Researcher: The target is a bacterial HEPN domain-containing protein, possibly one domain of a longer chain. What is the site like?

Modeller: It combines acidic helical surfaces with a loop rich in leucine and proline. The structures and outcomes here are all computed, so they are plausible but untested by experiment.

Researcher: The target sequence is: MEDSVRTSTKDWLEYAARDLKASVLTLNDPYLTNICLYHCQQTIEKSFKAVLEEFSLRIPKIHSVTTLYEKLPDETKENIPVDINELSTIDDIYIDARYPADLGLLPNGFPLIEQAQEIFEICSRIFADVKKYLK

The starting design, an 87-residue minibinder, is: DDDDDEERRRRRRRRQAFVMRGSRRAVQRILSSGDFGNADKLLRYLDALADYLAGLDDEFQAEADELRRLRDALARRLRRARRRRRQ

Here is the predicted structure of the unmutated complex.
């Protein structure tokens, strides 16, 4: 009946859910793979910011999901273990996916669908774990 | 300055690992499904990526060689599939 989480925390989770839906809608379109990756990163970023909000911690104005994860409470990290190498890859991709002529991960412009699918699986799992944790 | 060079190398290795995994998965998908409808596009992608990695740094030459082997394997299977349809 009554929610155990704060209203502001639910707002962050709602915005994360909207980004996750955008990721789903773009996931298998080879024209939109960079857009899918962008929304995957936003899903994770907002999920971690929801945790910071629930614990009344300062929410940094940053996009790095690696840095946001490191700032989560230790008990949260124990309950939501995440591979730091996966988060670091997502941080690298987030910059590369936004601008043309970037030489990083996108030598021909846009990622493969398989690359978007890999990142989507990570972001979907993290969102689900955060939702379960914050119940 | 050495710390900056090490960070750049770590970023490149992470990026390389990600693109190699995607490339292997894409080739495996086509070979296992037998659907070669997008094979030409993937062949061009593998060529471009191999050239990019080889030009980026000598340490990625083994990965560039792997991509060229994947490309060659895919190209052989595509040619075989096209010959079978003509018979």
């Amino acid at each position: 009946m009554e929610d155990s989480v704060r209203t502001s925390t639910k707002d962050w989770l709602e915005y994360a859910a909207r980004d996750l839906k955008a990721s789903v809608l773009t996931l298998n379109d080879p024209y939109l793979t960079n857009i899918c990756l962008y929304h995957c990163q936003q899903t994770i970023e907002k999920s971690f910011k929801a945790v910071l909000e629930e614990f009344s911690l300062r929410i940094p104005k940053i996009h790095s999901v690696t840095t946001l994860y490191e700032k989560l409470p230790d008990e949260t990290k124990e309950n939501i273990p995440v591979d730091i190498n996966e988060l670091s890859t997502i941080d690298d991709i987030y910059i590369d996916a936004r601008y043309p002529a970037d030489l990083g991960l996108l030598p021909n412009g846009f990622p493969l669908i398989e690359q978007a699918q890999e990142i989507f699986e990570i972001c979907s799992r993290i969102f689900a774990d955060v939702k379960k944790y914050l119940k | 300055d050495d710390d900056d060079d090490e960070e750049r190398r770590r970023r490149r290795r992470r990026r390389q690992a990600f693109v190699m995994r995607g490339s292997r998965r894409a080739v495996q998908r086509i070979l296992s499904s037998g659907d070669f409808g997008n094979a030409d596009k993937l062949l061009r992608y593998l060529d471009a990526l191999a050239d990019y990695l080889a030009g980026l740094d000598d340490e990625f030459q083994a990965e560039a060689d792997e991509l060229r082997r994947l490309r060659d394997a895919l190209a052989r299977r595509l040619r075989r599939a096209r010959r079978r349809r003509r018979q």

Each round mutates the best binder so far, the parent. The first tries R25H, where the first helix's Arg25 lies against target Glu114. What happens?

Modeller: The variant is predicted to bind more weakly, so the parent stays. It has no reliable placement to inspect, but a shorter, mostly neutral histidine probably suits this acidic patch less well.

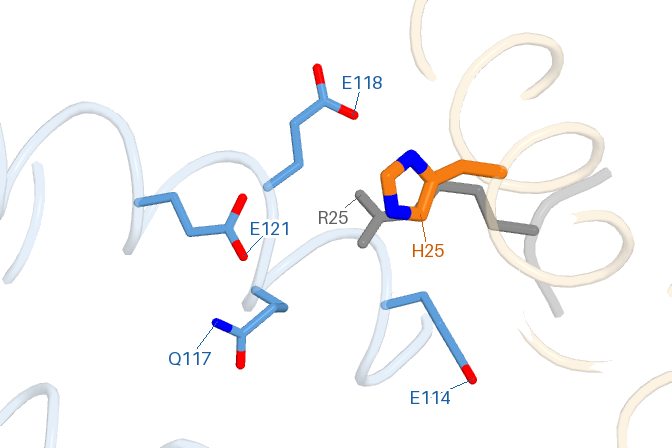
R25H beside target Glu114, Gln117, Glu118 and Glu121, with the old side chain gray, the new one orange and target residues blue. Dashes in these pictures mark polar contacts in a single prediction; the text goes by what most predictions agree on, which may be fewer bonds.

Researcher: Next come V19F, R21K, R44D and Y45S. Val19 touches target Leu105, Arg21 forms a salt bridge with Glu118, Arg44 grazes Asn108, and Tyr45 meets Leu112 and hydrogen-bonds to Gln115.

Modeller: The predicted effect is strongly negative, and the set is dropped. The complex is too uncertain to read. Losing the tyrosine ring or adding acid near an acidic target could hurt, but the four changes cannot be separated.

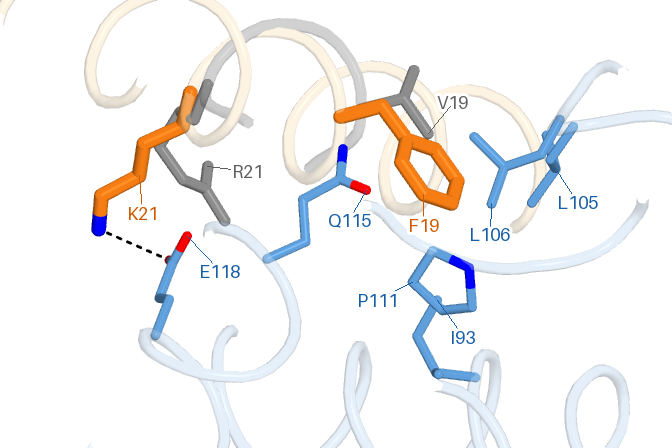
V19F and R21K with target Ile93, Leu105, Leu106, Pro111, Gln115 and Glu118.

Researcher: What about L49A? Leu49, in the second helix, rests on target Pro107.

Modeller: This is predicted to bind much more tightly and becomes the parent. Ala49 makes no lasting target contact. Elsewhere, binder Arg25 gains a salt bridge to target Glu118, while binder Val19 leaves target Leu105. Perhaps the smaller side chain lets the helices settle better against the loop.

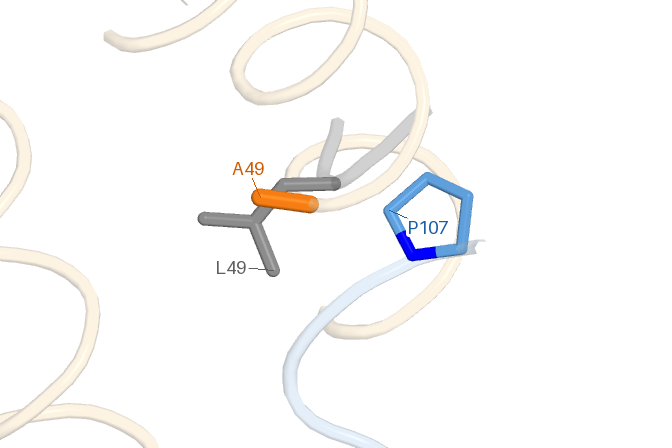
L49A beside target Pro107.

Researcher: And R21K alone, at the salt bridge to target Glu118?

Modeller: It is predicted to bind more weakly and is not kept. Lysine still pairs with Glu118, but binder Arg25 loses its bridge there. Binder Phe18 loses contact with target Leu105 and Glu118, though its backbone gains a hydrogen bond to Gln115. Arginine's broad charged tip may support the surrounding arrangement better.

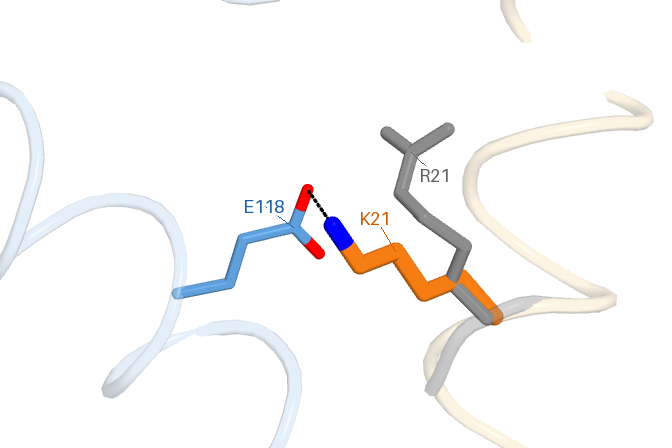
R21K beside target Glu118.

Researcher: Now N38D and K41M. Asn38, in a binder loop, has no regular target contact, and Lys41, in the second helix, brushes target Pro30.

Modeller: The predicted effect is positive, and both carry forward. Asp38 still has no stable partner, Met41 only skims target Pro30 and Leu112, and binder Phe18 loses contact with target Leu105. Methionine may suit these nonpolar neighbours, but the contacts do not really explain the gain.

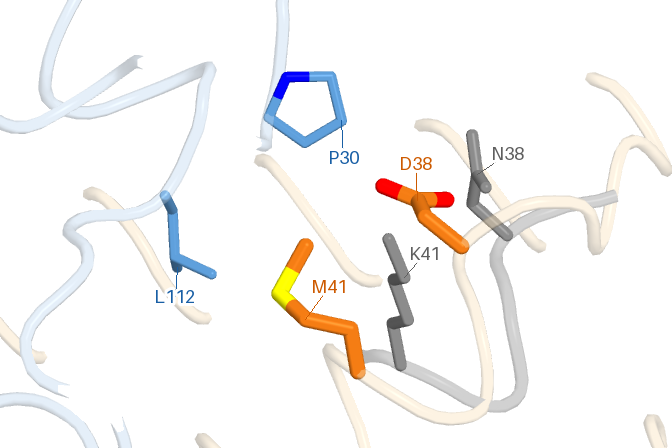
K41M and N38D with target Pro30 and Leu112.

Researcher: The next round combines R14F, A49L, D58P and A73R. Arg14 touches target Ser88 and pairs with Asp92. The other three make no persistent target contact.

Modeller: This version is predicted to bind more weakly, leaving the parent in place. Phe14 lies against target Asn85 and Glu86, Leu49 returns to Pro107, and Pro58 and Arg73 stay out of contact. Binder Arg15 switches from target Asp96 to Asp92, which binder Arg11 stops leaning on. The lost charge at 14 and restored bulk at 49 are both suspects.

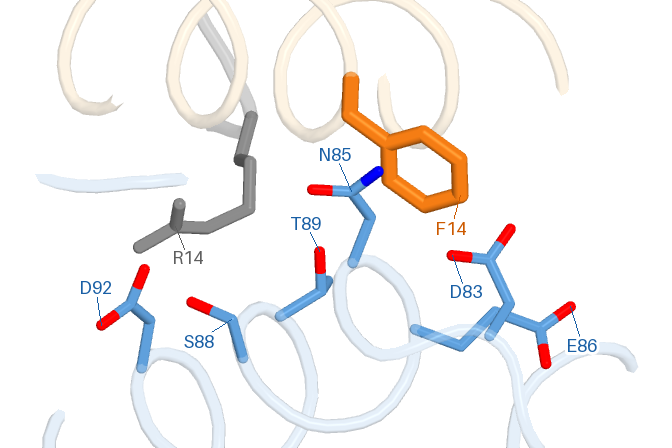
R14F with target Asp83, Asn85, Glu86, Ser88, Thr89 and Asp92.

Researcher: How do F18I and R21Y fare? Phe18 sits among target Thr89, Ile93, Gln115, Glu118 and Ile119, and Arg21 bridges to Glu118.

Modeller: Predicted binding is much weaker, so neither stays. Ile18 keeps Thr89, Ile93 and Gln115, with a backbone hydrogen bond to the last, but misses Glu118 and Ile119. Tyr21 touches Glu118 without a charge to offer, and binder Arg25 loses its bridge too. Poorer pocket filling and lost charge pairing may both contribute.

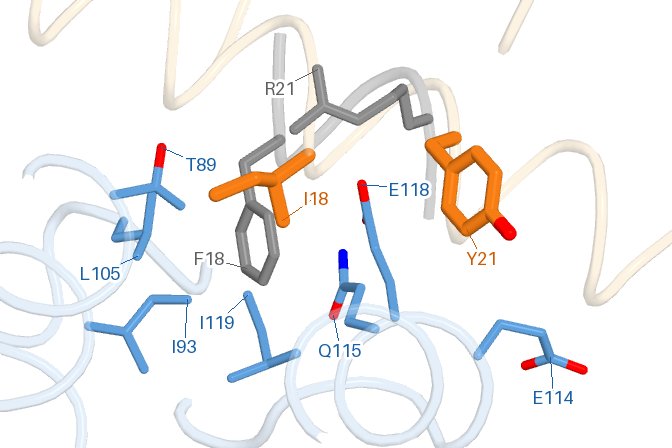
F18I and R21Y with target Thr89, Ile93, Leu105, Glu114, Gln115, Glu118 and Ile119.

Researcher: Then R25L and Y45R. Arg25 touches target Glu114 and pairs with Glu118. Tyr45 lies against target Pro107 and Leu112 and hydrogen-bonds to Gln115.

Modeller: The predicted effect is large and negative, and the parent stands. Leu25 keeps Glu114 but cannot form a salt bridge. Arg45 touches target Leu112 and hydrogen-bonds to Asn108 and the Phe110 backbone, giving up Pro107 and Gln115. Binder Phe18 and Leu42 lose target Glu118 and Leu112, respectively. The new hydrogen bonds apparently fail to offset these losses.

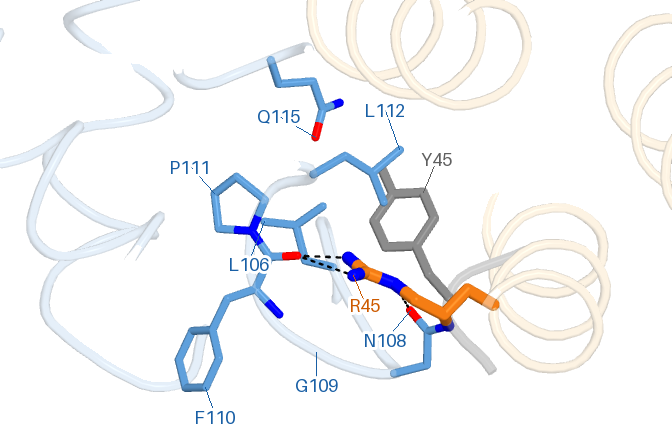
Y45R with target Leu106, Asn108, Gly109, Phe110, Pro111, Leu112 and Gln115.

Researcher: What does A26Q do? Ala26, in the first helix, sits against target Glu114.

Modeller: It is predicted to bind more weakly and is set aside. Gln26 touches target Leu112 and Glu114 and hydrogen-bonds to the backbone of Ile113 and Glu114, so the contacts alone do not explain it. Fitting a larger polar group here may cost more than those bonds return.

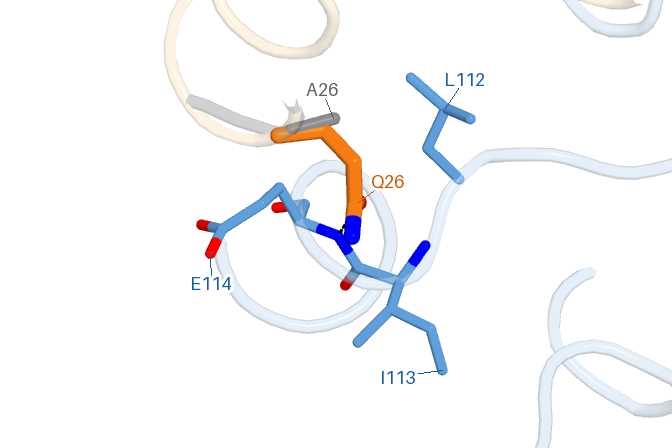
A26Q with target Leu112, Ile113 and Glu114.

Researcher: Consider R15V, V19E, R25K and A26N. Arg15 pairs with target Asp96, Val19 grazes Gln115, Arg25 bridges to Glu118, and both Arg25 and Ala26 touch Glu114.

Modeller: The combination is predicted to bind far more weakly and is discarded. No dependable binding arrangement emerges. Removing a positive charge and adding a negative one plausibly hurts on an acidic surface, though no single mutation can be blamed.

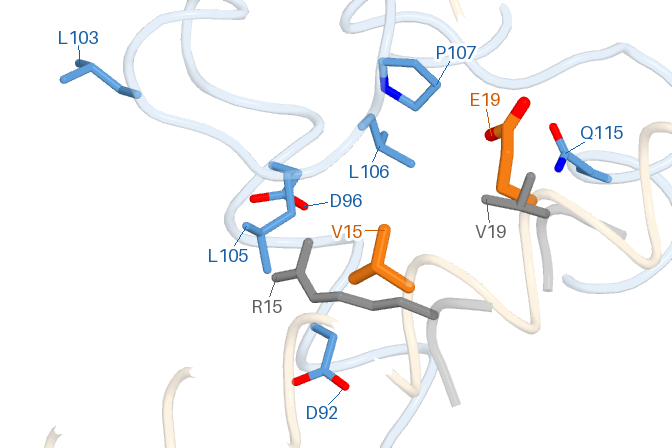
R15V and V19E with target Asp92, Asp96, Leu103, Leu105, Leu106, Pro107 and Gln115.

Researcher: And R15Y with L42F? Arg15 has its salt bridge to target Asp96, and Leu42, in the second helix, touches Leu112.

Modeller: The predicted effect is negative, so the parent is unchanged. Tyr15 hydrogen-bonds to target Asp96 and reaches Leu103 and Leu105, while Phe42 still meets Leu112. A neutral hydrogen bond may be a poor substitute for the charge pair, or the ring at 42 may be too bulky.

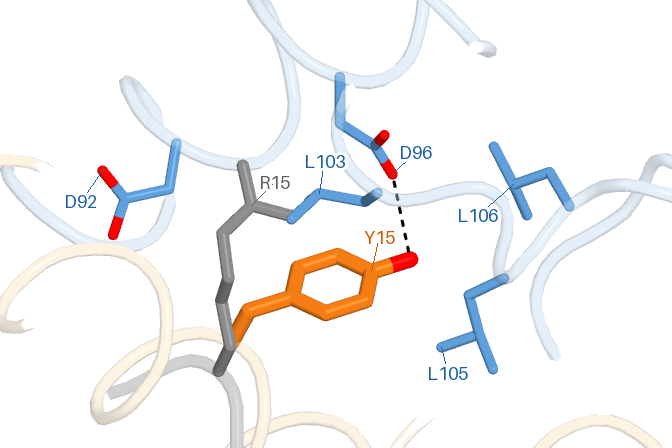
R15Y with target Asp92, Asp96, Leu103, Leu105 and Leu106.

Researcher: Next are R25K, L31I, L42A and L78Y. Arg25 engages target Glu114 and Glu118, and Leu42 touches Leu112. Leu31 and Leu78 have no consistent target contact.

Modeller: This design is predicted to bind more tightly, and all four enter the parent. Lys25 keeps Glu114 without the Glu118 bridge, Ala42 just brushes Leu112, and Ile31 and Tyr78 remain off the interface. Binder Ala26 now meets target Leu112, and binder Asp38 and Met41 settle against target Pro30, while binder Arg11 rests less on target Asp92. Less bulk at 42 may allow a closer approach, but the credit belongs to the group.

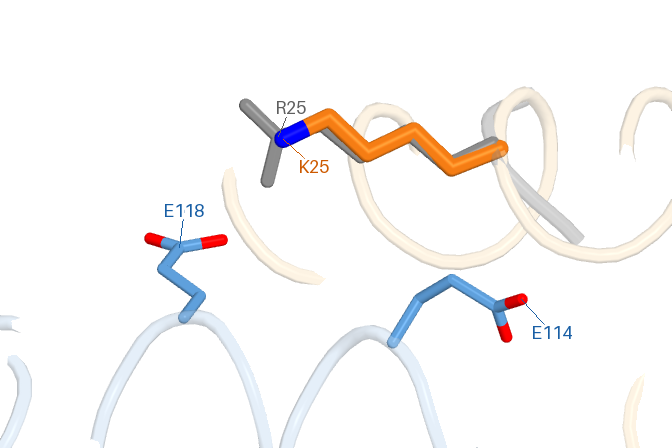
R25K with target Glu114 and Glu118.

Researcher: What of S33T and A48G? Ser33 has no regular target partner, and Ala48, in the second helix, rests on target Pro107.

Modeller: Predicted binding is about the same, and the parent is retained. Thr33 stays out of contact, while Gly48 only skims target Pro107 and Asn108. Neither seems to matter much, unless their effects cancel.

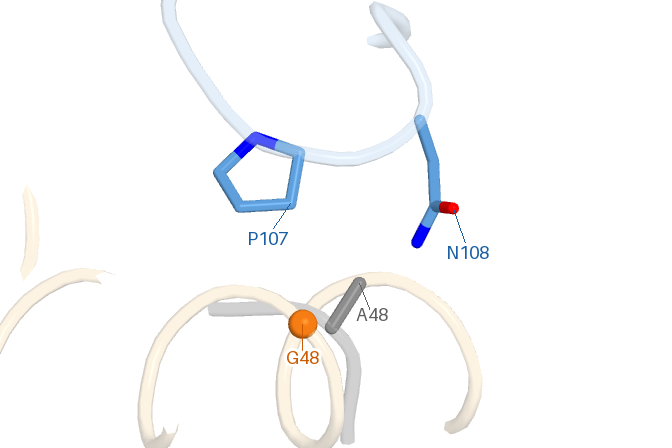
A48G, from the paired mutations, with target Pro107 and Asn108.

Researcher: And A48G by itself, removing that methyl group from target Pro107?

Modeller: The predicted effect is neutral, so Ala48 stays. Glycine again brushes target Pro107 and Asn108. The methyl contact seems dispensable, and S33T probably had little effect either.

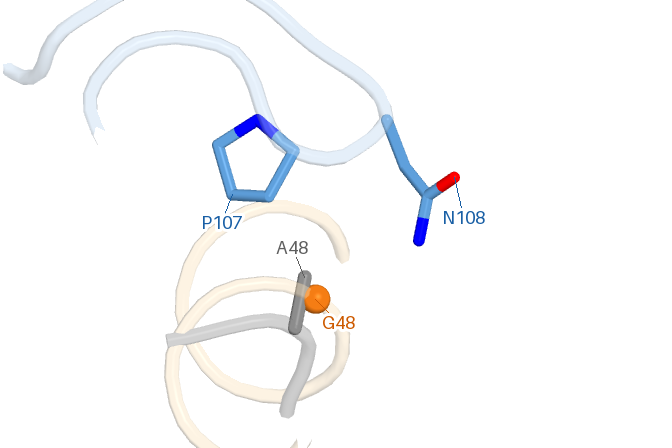
A48G alone, with target Pro107 and Asn108.

Researcher: How about R11M? Arg11, early in the first helix, forms a salt bridge with target Asp92.

Modeller: Predicted binding is essentially unchanged, and the mutation is not adopted. Met11 makes only glancing contact with Asp92. The bridge may be redundant, since binder Arg14 pairs with the same aspartate in the parent.

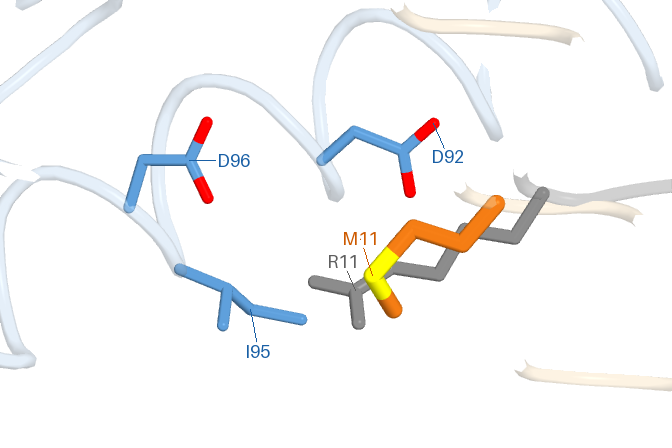
R11M with target Asp92, Ile95 and Asp96.

Researcher: Now F18Q, K25R, R29K and A48V. Phe18 fills the pocket around target Ile93 and Ile119, Lys25 touches Glu114, Arg29 pairs with Glu114, and Ala48 meets Pro107.

Modeller: The variant is predicted to bind much more weakly and is dropped. Its position on the target is unresolved. Polar glutamine in a partly hydrophobic pocket is a likely cause, although the other mutations may contribute.

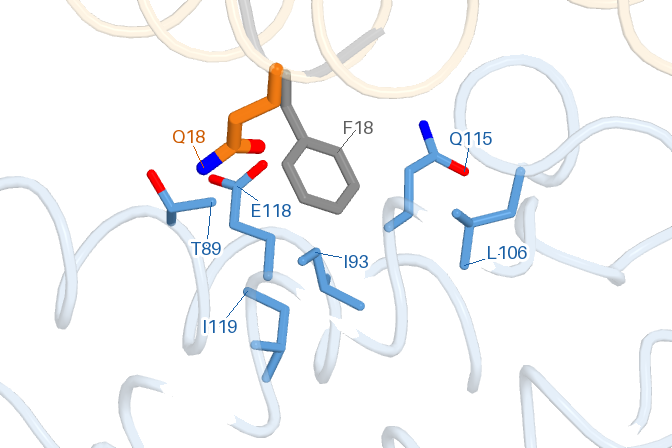
F18Q, with the variant laid onto the parent's pose, among target Thr89, Ile93, Leu106, Gln115, Glu118 and Ile119.

Researcher: Which design is best overall?

Modeller: The one carrying R25K, L31I, N38D, K41M, L42A, L49A and L78Y. It is predicted to bind much more tightly than the start, with a confidently modelled interface. Its sequence is: DDDDDEERRRRRRRRQAFVMRGSRKAVQRIISSGDFGDADMALRYLDAAADYLAGLDDEFQAEADELRRLRDALARRYRRARRRRRQ

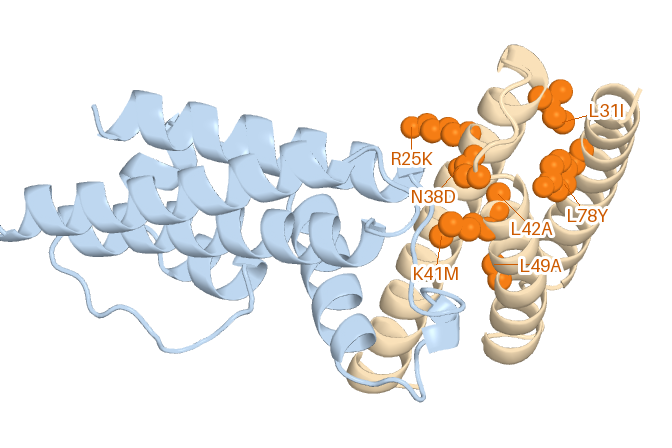
The whole final complex, with the target pale blue, the binder pale orange and side chains that differ from the start as orange spheres.

Researcher: So what does this target want from a binder?

Modeller: The predictions favor a positively charged helix along the target's acids: binder Arg14 at Asp92, Arg15 at Asp96, Arg21 at Glu118, and Arg29 with a long basic residue at 25 beside Glu114. The charge at binder position 11 looks optional.

They also favor two aromatic anchors, binder Phe18 in the pocket around target Ile93 and Ile119, and binder Tyr45 against target Pro107, Leu112 and Gln115, although both were only replaced alongside other mutations. Small side chains suit binder positions 49 and 26, and possibly 42, while 48 tolerates alanine or glycine. Binder Asp38 and Met41 extend the interface to target Pro30.

The predictions argue against losing either ring, putting lysine at 21, neutralizing the central basic residues, or crowding the target's Pro107 and Leu112 loop, even when a larger side chain adds contacts.